Tuning a nanobody against UPF0434 protein CMQ85_03870

The target was CMQ85_03870, a small UPF0434 family protein from a Gammaproteobacteria bacterium.

Target sequence: MNKNLLNMLVCPVTKSKLYYNKVSNELISLPARLAFKIKDDIPVMLESEARQIDHDEYEKFKELFLK

The binder was a 122-residue nanobody with this starting sequence: QVQLQESGGGSVQAGGSLKLSCAASGRTSGLQVMGWFRQAPGQDREFVATINIVGSTDYADSVKGRFTISRDNAKNTGYLQMNSLKPEDTAVYYCAALVLDSRRGRRYYAYWGQGTQVTVSS

The two are predicted to dock like this:
Amino acid sequence: MNKNLLNMLVCPVTKSKLYYNKVSNELISLPARLAFKIKDDIPVMLESEARQIDHDEYEKFKELFLK
Amino acid sequence: QVQLQESGGGSVQAGGSLKLSCAASGRTSGLQVMGWFRQAPGQDREFVATINIVGSTDYADSVKGRFTISRDNAKNTGYLQMNSLKPEDTAVYYCAALVLDSRRGRRYYAYWGQGTQVTVSS
């Protein structure tokens, strides 16, 4: 999936910008503390299937995406 | 399930203008993001512009101020107005879209058009 298209998607919970994490192949919502899967190159934007981000991982993502 | 057809390409002299259109057909109710990309001979496909359903846009630095993306949601059609064209803008221009398929748990699928040639001569 092209990153420039993915970057225009918004979090279904907070409507905030999402960040693509290449290492885990996920779309990260920092305000919601959720990671949405990209399964077989298809983003899955369901809150009930999203992975919860713990505090340590959240801090790492903030540093990675927000500088 | 979604088909994209580009039109409006052609040849123009440097400094000229062209307007590209991208008509989406099929299951278009979930059409969320539309975009334009281009590929010159011997180069990778590069991003040009995107627009989402609420009208937010993003542009490659090389086209900012010269190109304007827009969409008509009622017609499921996206547009790229290209002004102040340069020979460096010569490429095949591709329309792309992200379409939400809510039947399969809010999955987004990417679709691509076949491309339209733009040639800018000096």

The site comprised the target's N-terminal stretch, including M1, N2, helical N4, L5 and M8, and the following L9, together with a loop from I42 to L46. Numbering runs sequentially along each chain, with no antibody scheme. All structures and binding outcomes were computed, and none was measured. Each step applied swaps to the current lead, initially the starting nanobody.

For the D58->N + A110->Y variant, the interface was predicted to bind worse. In CDR2, D58 had only grazed the target's M8, while A110 in CDR3 lay against the target's M1. Tyrosine may have crowded that spot, but no reliable pose emerged to show it.

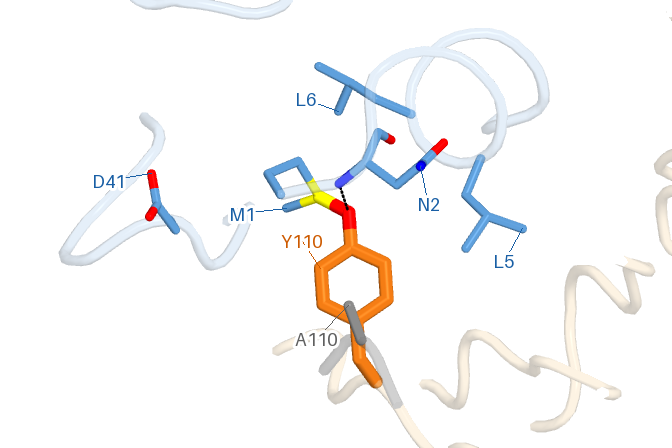
A110->Y near the target's M1, N2 and L5, with the old side chain gray, the new one orange and target residues blue. These views use one predicted model apiece and draw its polar contacts as dashes; only those that persist from model to model count as bonds in the text.

With L98->Y + R107->F in place, predicted binding was weaker than for the current lead. In CDR3, L98 had nestled among the target's M1, L5 and L9, and R107 had rested on the target's I42 and V44, near its positively charged K39. Removing that like-charge pairing was not enough, perhaps because tyrosine fitted the hydrophobic cluster poorly. The variant's placement was uncertain.

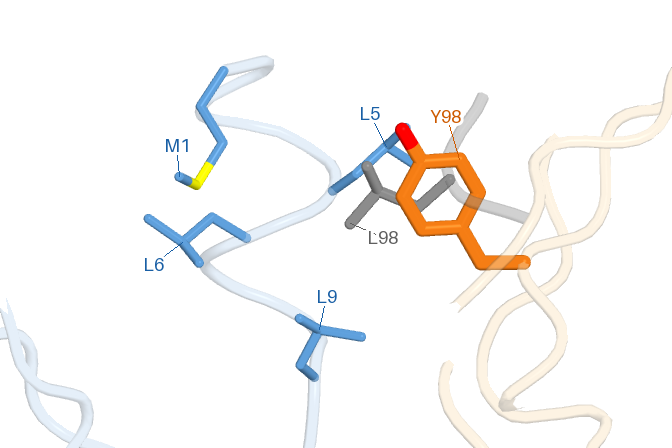
L98->Y beside the target's M1, L5, L6 and L9.

Next to the current lead, the L98->N + Y109->M variant was computed to bind worse. Asparagine put a polar amide where leucine had met greasy side chains, and methionine replaced a CDR3 ring lying on the target's I42. Without a trustworthy pose, neither swap could be singled out.

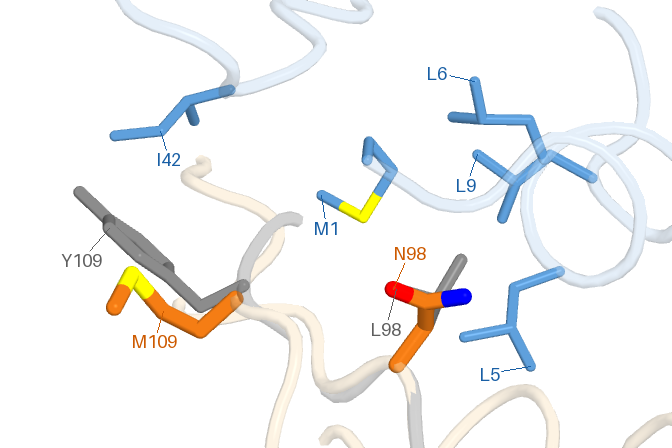
L98->N + Y109->M, overlaid on the lead's pose, with the target's M1, L5, L9 and I42.

With T50->E + L98->H + R107->H, the binder was expected to grip the target less well. Glutamate brought a charge to a CDR2 position touching the target's M8, and histidines replaced residues contacting the N-terminal cluster and the loop. Polar groups on nonpolar surfaces were a plausible cost, though the model settled on no clear arrangement.

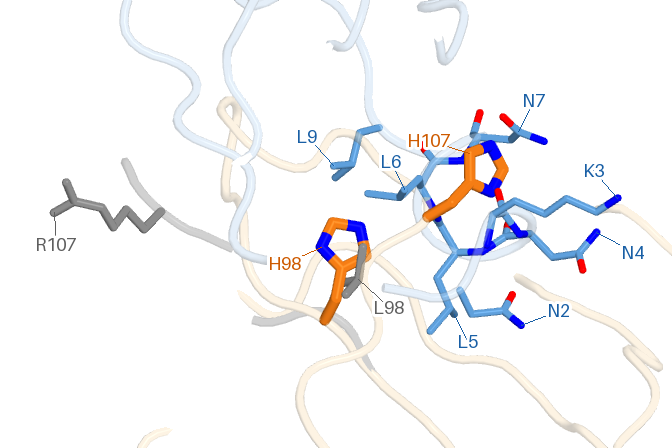
L98->H + R107->H, overlaid on the lead's pose, with target residues including L5, L6 and L9.

One would expect the Q32->A + A110->E variant to bind more tightly than the current lead. E110 kept alanine's contact with the target's M1, reached its L5 and hydrogen-bonded to the backbone of its N2. Glutamate suits such an edge, offering carbons for packing and a carboxylate for an exposed backbone amide. In CDR1, Q32 had made no steady contact, and A32 just brushed the target's L9. The swaps were not tested separately, and both entered the new lead.

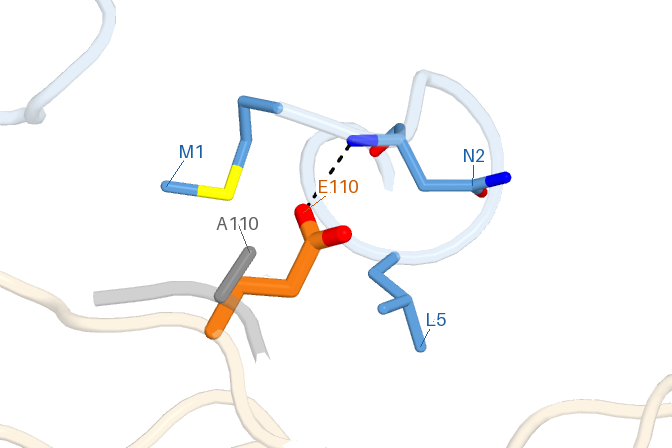
A110->E with the target's M1, N2 and L5.

For the V33->L + N52->A variant, predicted binding was far worse. V33 in CDR1 had sat against the target's L5, M8 and L9, while N52 in CDR2 touched the target's M8 and hydrogen-bonded to its backbone. Alanine cannot make that side-chain bond, and leucine may have been too long. No dependable pose was found.

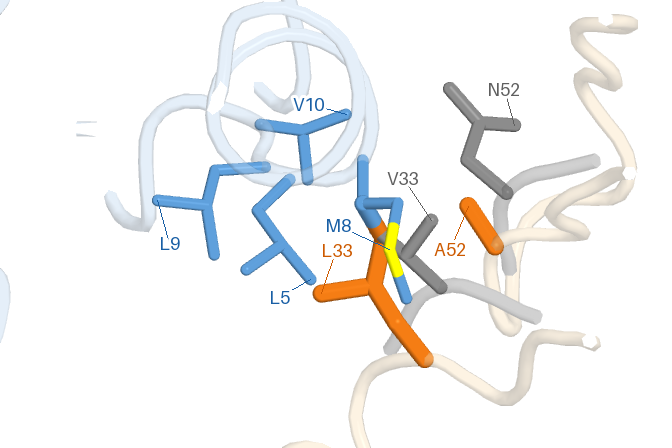
V33->L + N52->A with the target's L5, M8, L9 and V10.

With V33->K + T50->V in place, modelled binding was much weaker. Valine resembles the threonine that had touched the target's M8, whereas lysine put a long, charged chain where V33 had met the hydrophobic helix face. Lysine was thus the likelier culprit, although the complex was too uncertain to tell.

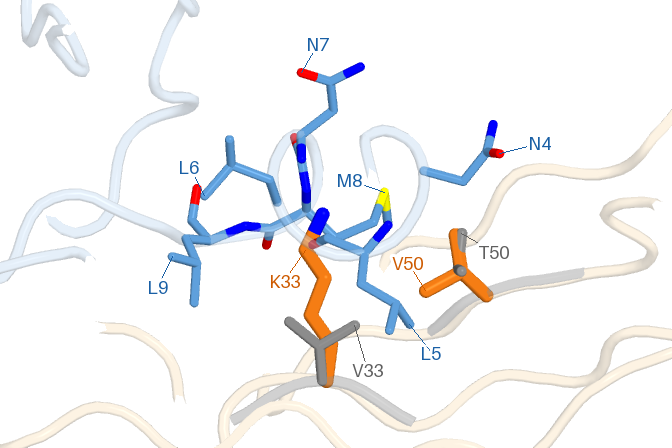
V33->K + T50->V, overlaid on the lead's pose, with the target's L5, M8 and L9.

Next to the current lead, the L98->Y + E110->T variant was predicted to bind worse. Tyrosine again replaced the leucine among the target's M1, L5 and L9, and threonine was probably too short to keep glutamate's bond to the target's N2. The variant had no convincing placement.

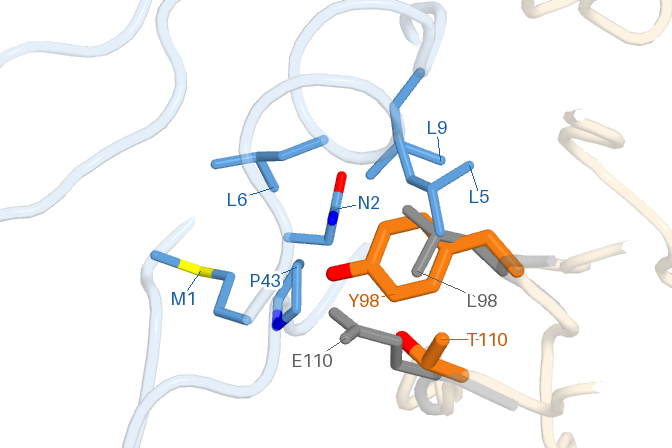
L98->Y + E110->T with the target's M1, N2, L5 and L9.

With N52->D + I53->T, the computed grip was far poorer. Aspartate has asparagine's shape but lacks its hydrogen-bond donor, which may have been needed for the backbone of the target's M8. Neighbouring I53 had only skimmed the target's V10. The binding geometry remained unresolved.

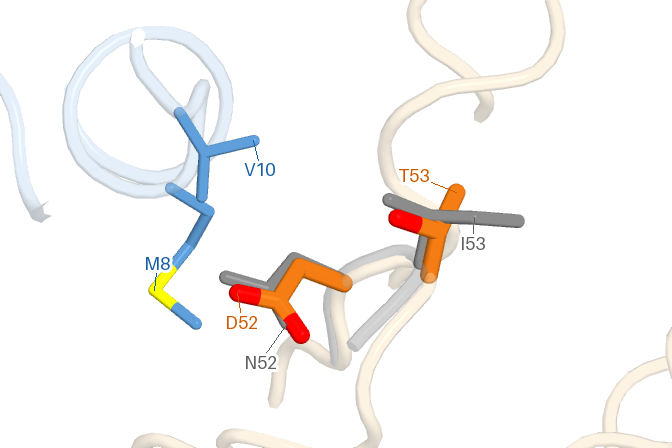
N52->D + I53->T, overlaid on the lead's pose, with the target's M8 and V10.

One would expect V33->L + T50->R + T57->K to bind much more weakly. All three original residues had bordered the target's M8, T57 in CDR2 only marginally. Longer side chains, two of them charged, plausibly overfilled this area, but no firm pose confirmed it. The lead stayed unchanged.

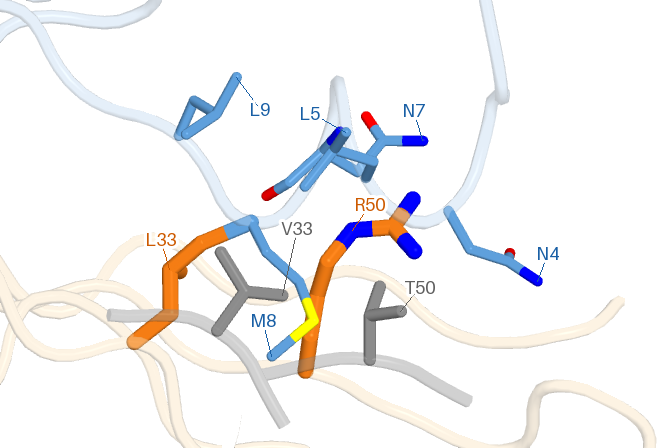
V33->L + T50->R with the target's N4, L5, M8 and L9.

For the R106->N + R107->W + Y108->M variant, the interface was predicted to bind far better. These CDR3 residues ran along the target's loop. N106 retained arginine's hydrogen bonds to the backbone of the target's M45 and its contacts with the target's M45 and L46. M108 preserved tyrosine's backbone bond to the target's P43 and its fit against the target's L9, P43 and M45. W107 covered the target's K39, I42 and V44, where arginine had by then touched only I42, and the binder's L100 newly met the target's M45. Broader packing over an intact backbone pairing may explain the gain. All three swaps were carried forward.

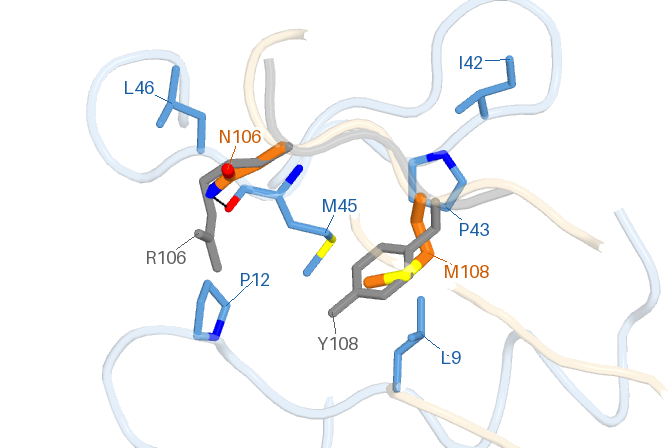
R106->N + Y108->M with the target's L9, P43, M45 and L46.

With W107->R + M108->V + Y109->L in place, predicted binding was stronger than for the current lead. V108 kept methionine's contacts and backbone bond and added the target's M1. Valine favors an extended backbone, which could suit this pairing. Yet R107 fell back to the target's I42 alone, and L109 lost tyrosine's contact with that residue, so contacts only partly explained the result. Tryptophan was evidently dispensable. This variant became the lead.

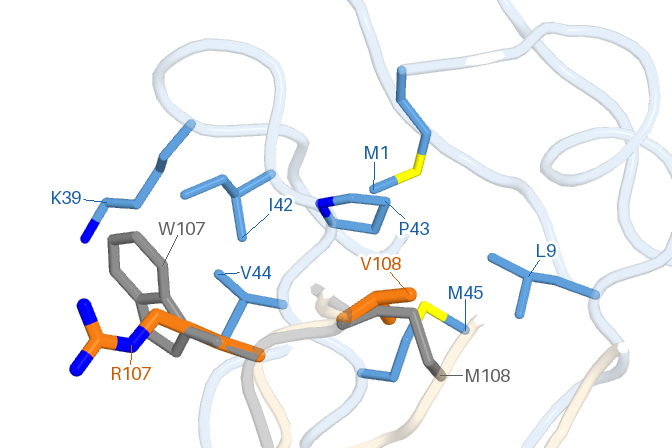
W107->R + M108->V with the target's M1, L9, I42, P43 and M45.

Next to the current lead, T57->G + L98->W + V108->P was modelled as binding far worse. Proline lacks the backbone NH that valine could offer the target's P43, and tryptophan was much bulkier than the leucine in the N-terminal cluster. T57 had had little contact to lose. No credible pose was available to test these explanations.

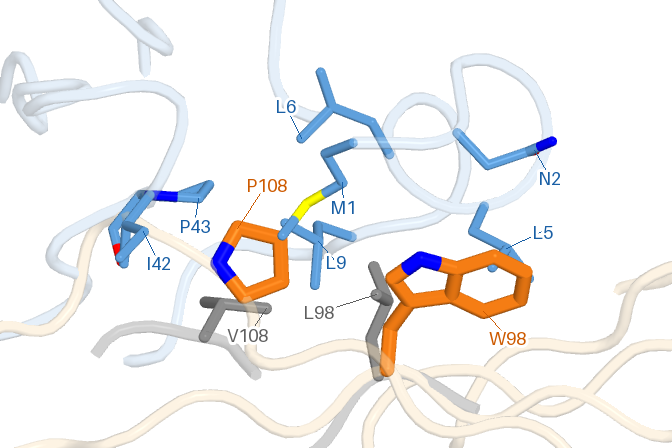
L98->W + V108->P, overlaid on the lead's pose, with the target's M1, L5, L9 and P43.

With G35->I + T57->R, the predicted grip was much worse. I35 in CDR1 pressed on the target's L5, which glycine had hardly reached, and R57 stayed as peripheral to the target's M8 as threonine. However, the binder's V33 lost the target's L5, and framework F37 lost the target's N2 and N4. The added bulk probably displaced the helix, so a new contact cost existing ones.

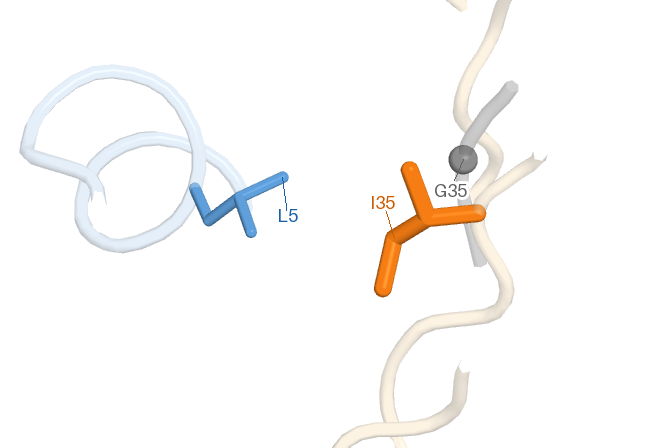
G35->I beside the target's L5.

One would expect N106->G + V108->Y to bind far more weakly. G106 kept the backbone pairing with the target's M45 but lost asparagine's other hydrogen bonding and its packing on the target's M45 and L46. Y108 lost the target's M1 and the bond to its P43, and the binder's L100 left the target's M45. Tyrosine had made that bond in the starting design, so the combination may have been what loosened the loop.

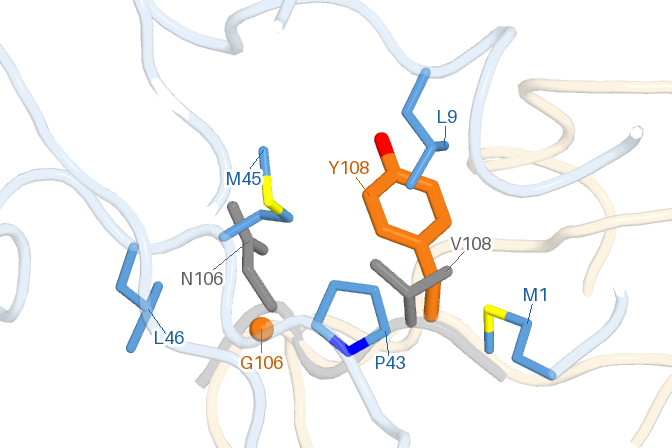
N106->G + V108->Y with the target's M1, L9, P43, M45 and L46.

For the T50->L + L100->F + V108->F variant, computed binding was far worse. L50 added the target's N4 to threonine's contact with its M8. But F100 scarcely reached the target's M45, which leucine had lain against, and F108 lost the target's M1 while keeping the bond to its P43. The binder's N106 also lost its packing and part of its hydrogen bonding with the target's M45, suggesting that the rings disturbed the fit there.

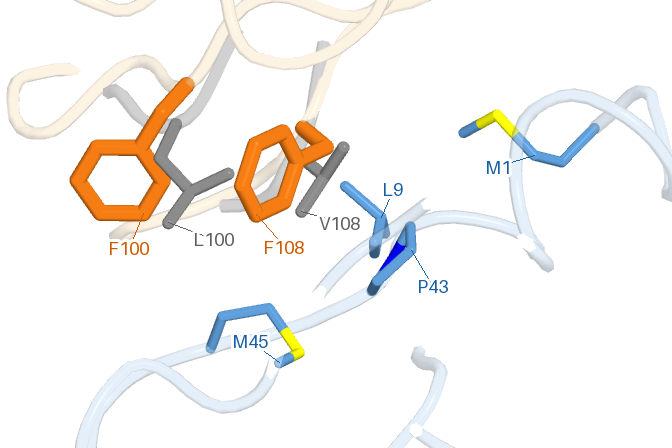
L100->F + V108->F with the target's M1, L9, P43 and M45.

With T57->W + G105->E + E110->I in place, predicted binding was weaker. W57, like threonine, hardly met the target's M8. In CDR3, E105 touched the target's L46 more fully than glycine had, but approached the like-charged target E49. I110 still covered the target's M1 and L5 without bonding to its N2. The binder's L98 shifted from the target's M1 and L9 toward its L6, and the binder's V33 also lost the target's L9. Repulsion and the missing bond may both have contributed.

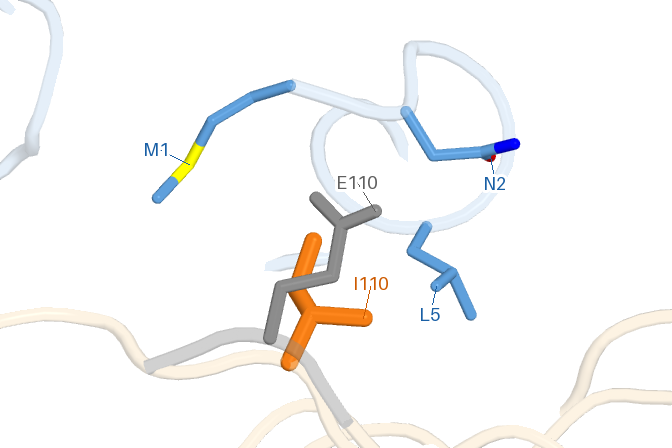
E110->I with the target's M1, N2 and L5.

The best design overall came from step 12 and carried Q32->A + R106->N + Y108->V + Y109->L + A110->E relative to the start. It had a confidently modelled interface and was predicted to bind far better than the starting nanobody.

Its sequence was: QVQLQESGGGSVQAGGSLKLSCAASGRTSGLAVMGWFRQAPGQDREFVATINIVGSTDYADSVKGRFTISRDNAKNTGYLQMNSLKPEDTAVYYCAALVLDSRRGNRVLEYWGQGTQVTVSS

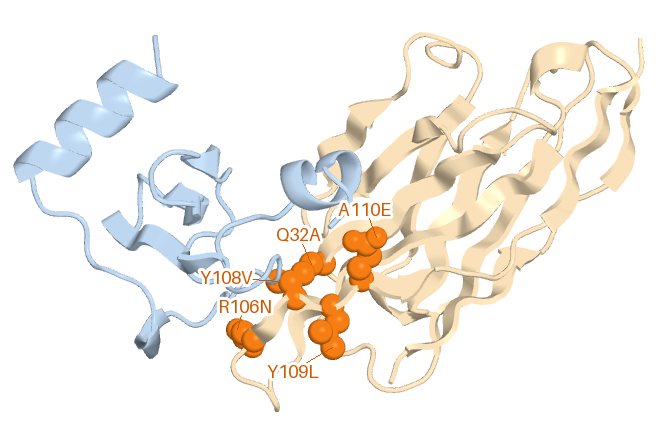
The whole final complex, with the target pale blue, the binder pale orange and side chains differing from the start as orange spheres.

The predictions favored compact hydrophobic side chains, the binder's V33 and L98, against the target's L5 and L9, with room left at binder position 35 and framework F37 and F47 beside the helix. Around the target's M8 they favored the binder's small T50 and hydrogen-bonding N52, and at the target's N-terminus, a glutamate at binder position 110 that could both pack and bond. Along the target's loop they favored backbone pairing with P43 and M45, supplied by the binder's V108 and N106 and supported by its L100. Because swaps always came in groups, these preferences remained inferences. The changes to avoid appeared to be added bulk or charge against the helix, proline or large rings at binder position 108, loss of the amides at binder positions 52 and 106, and an acid near the target's E49.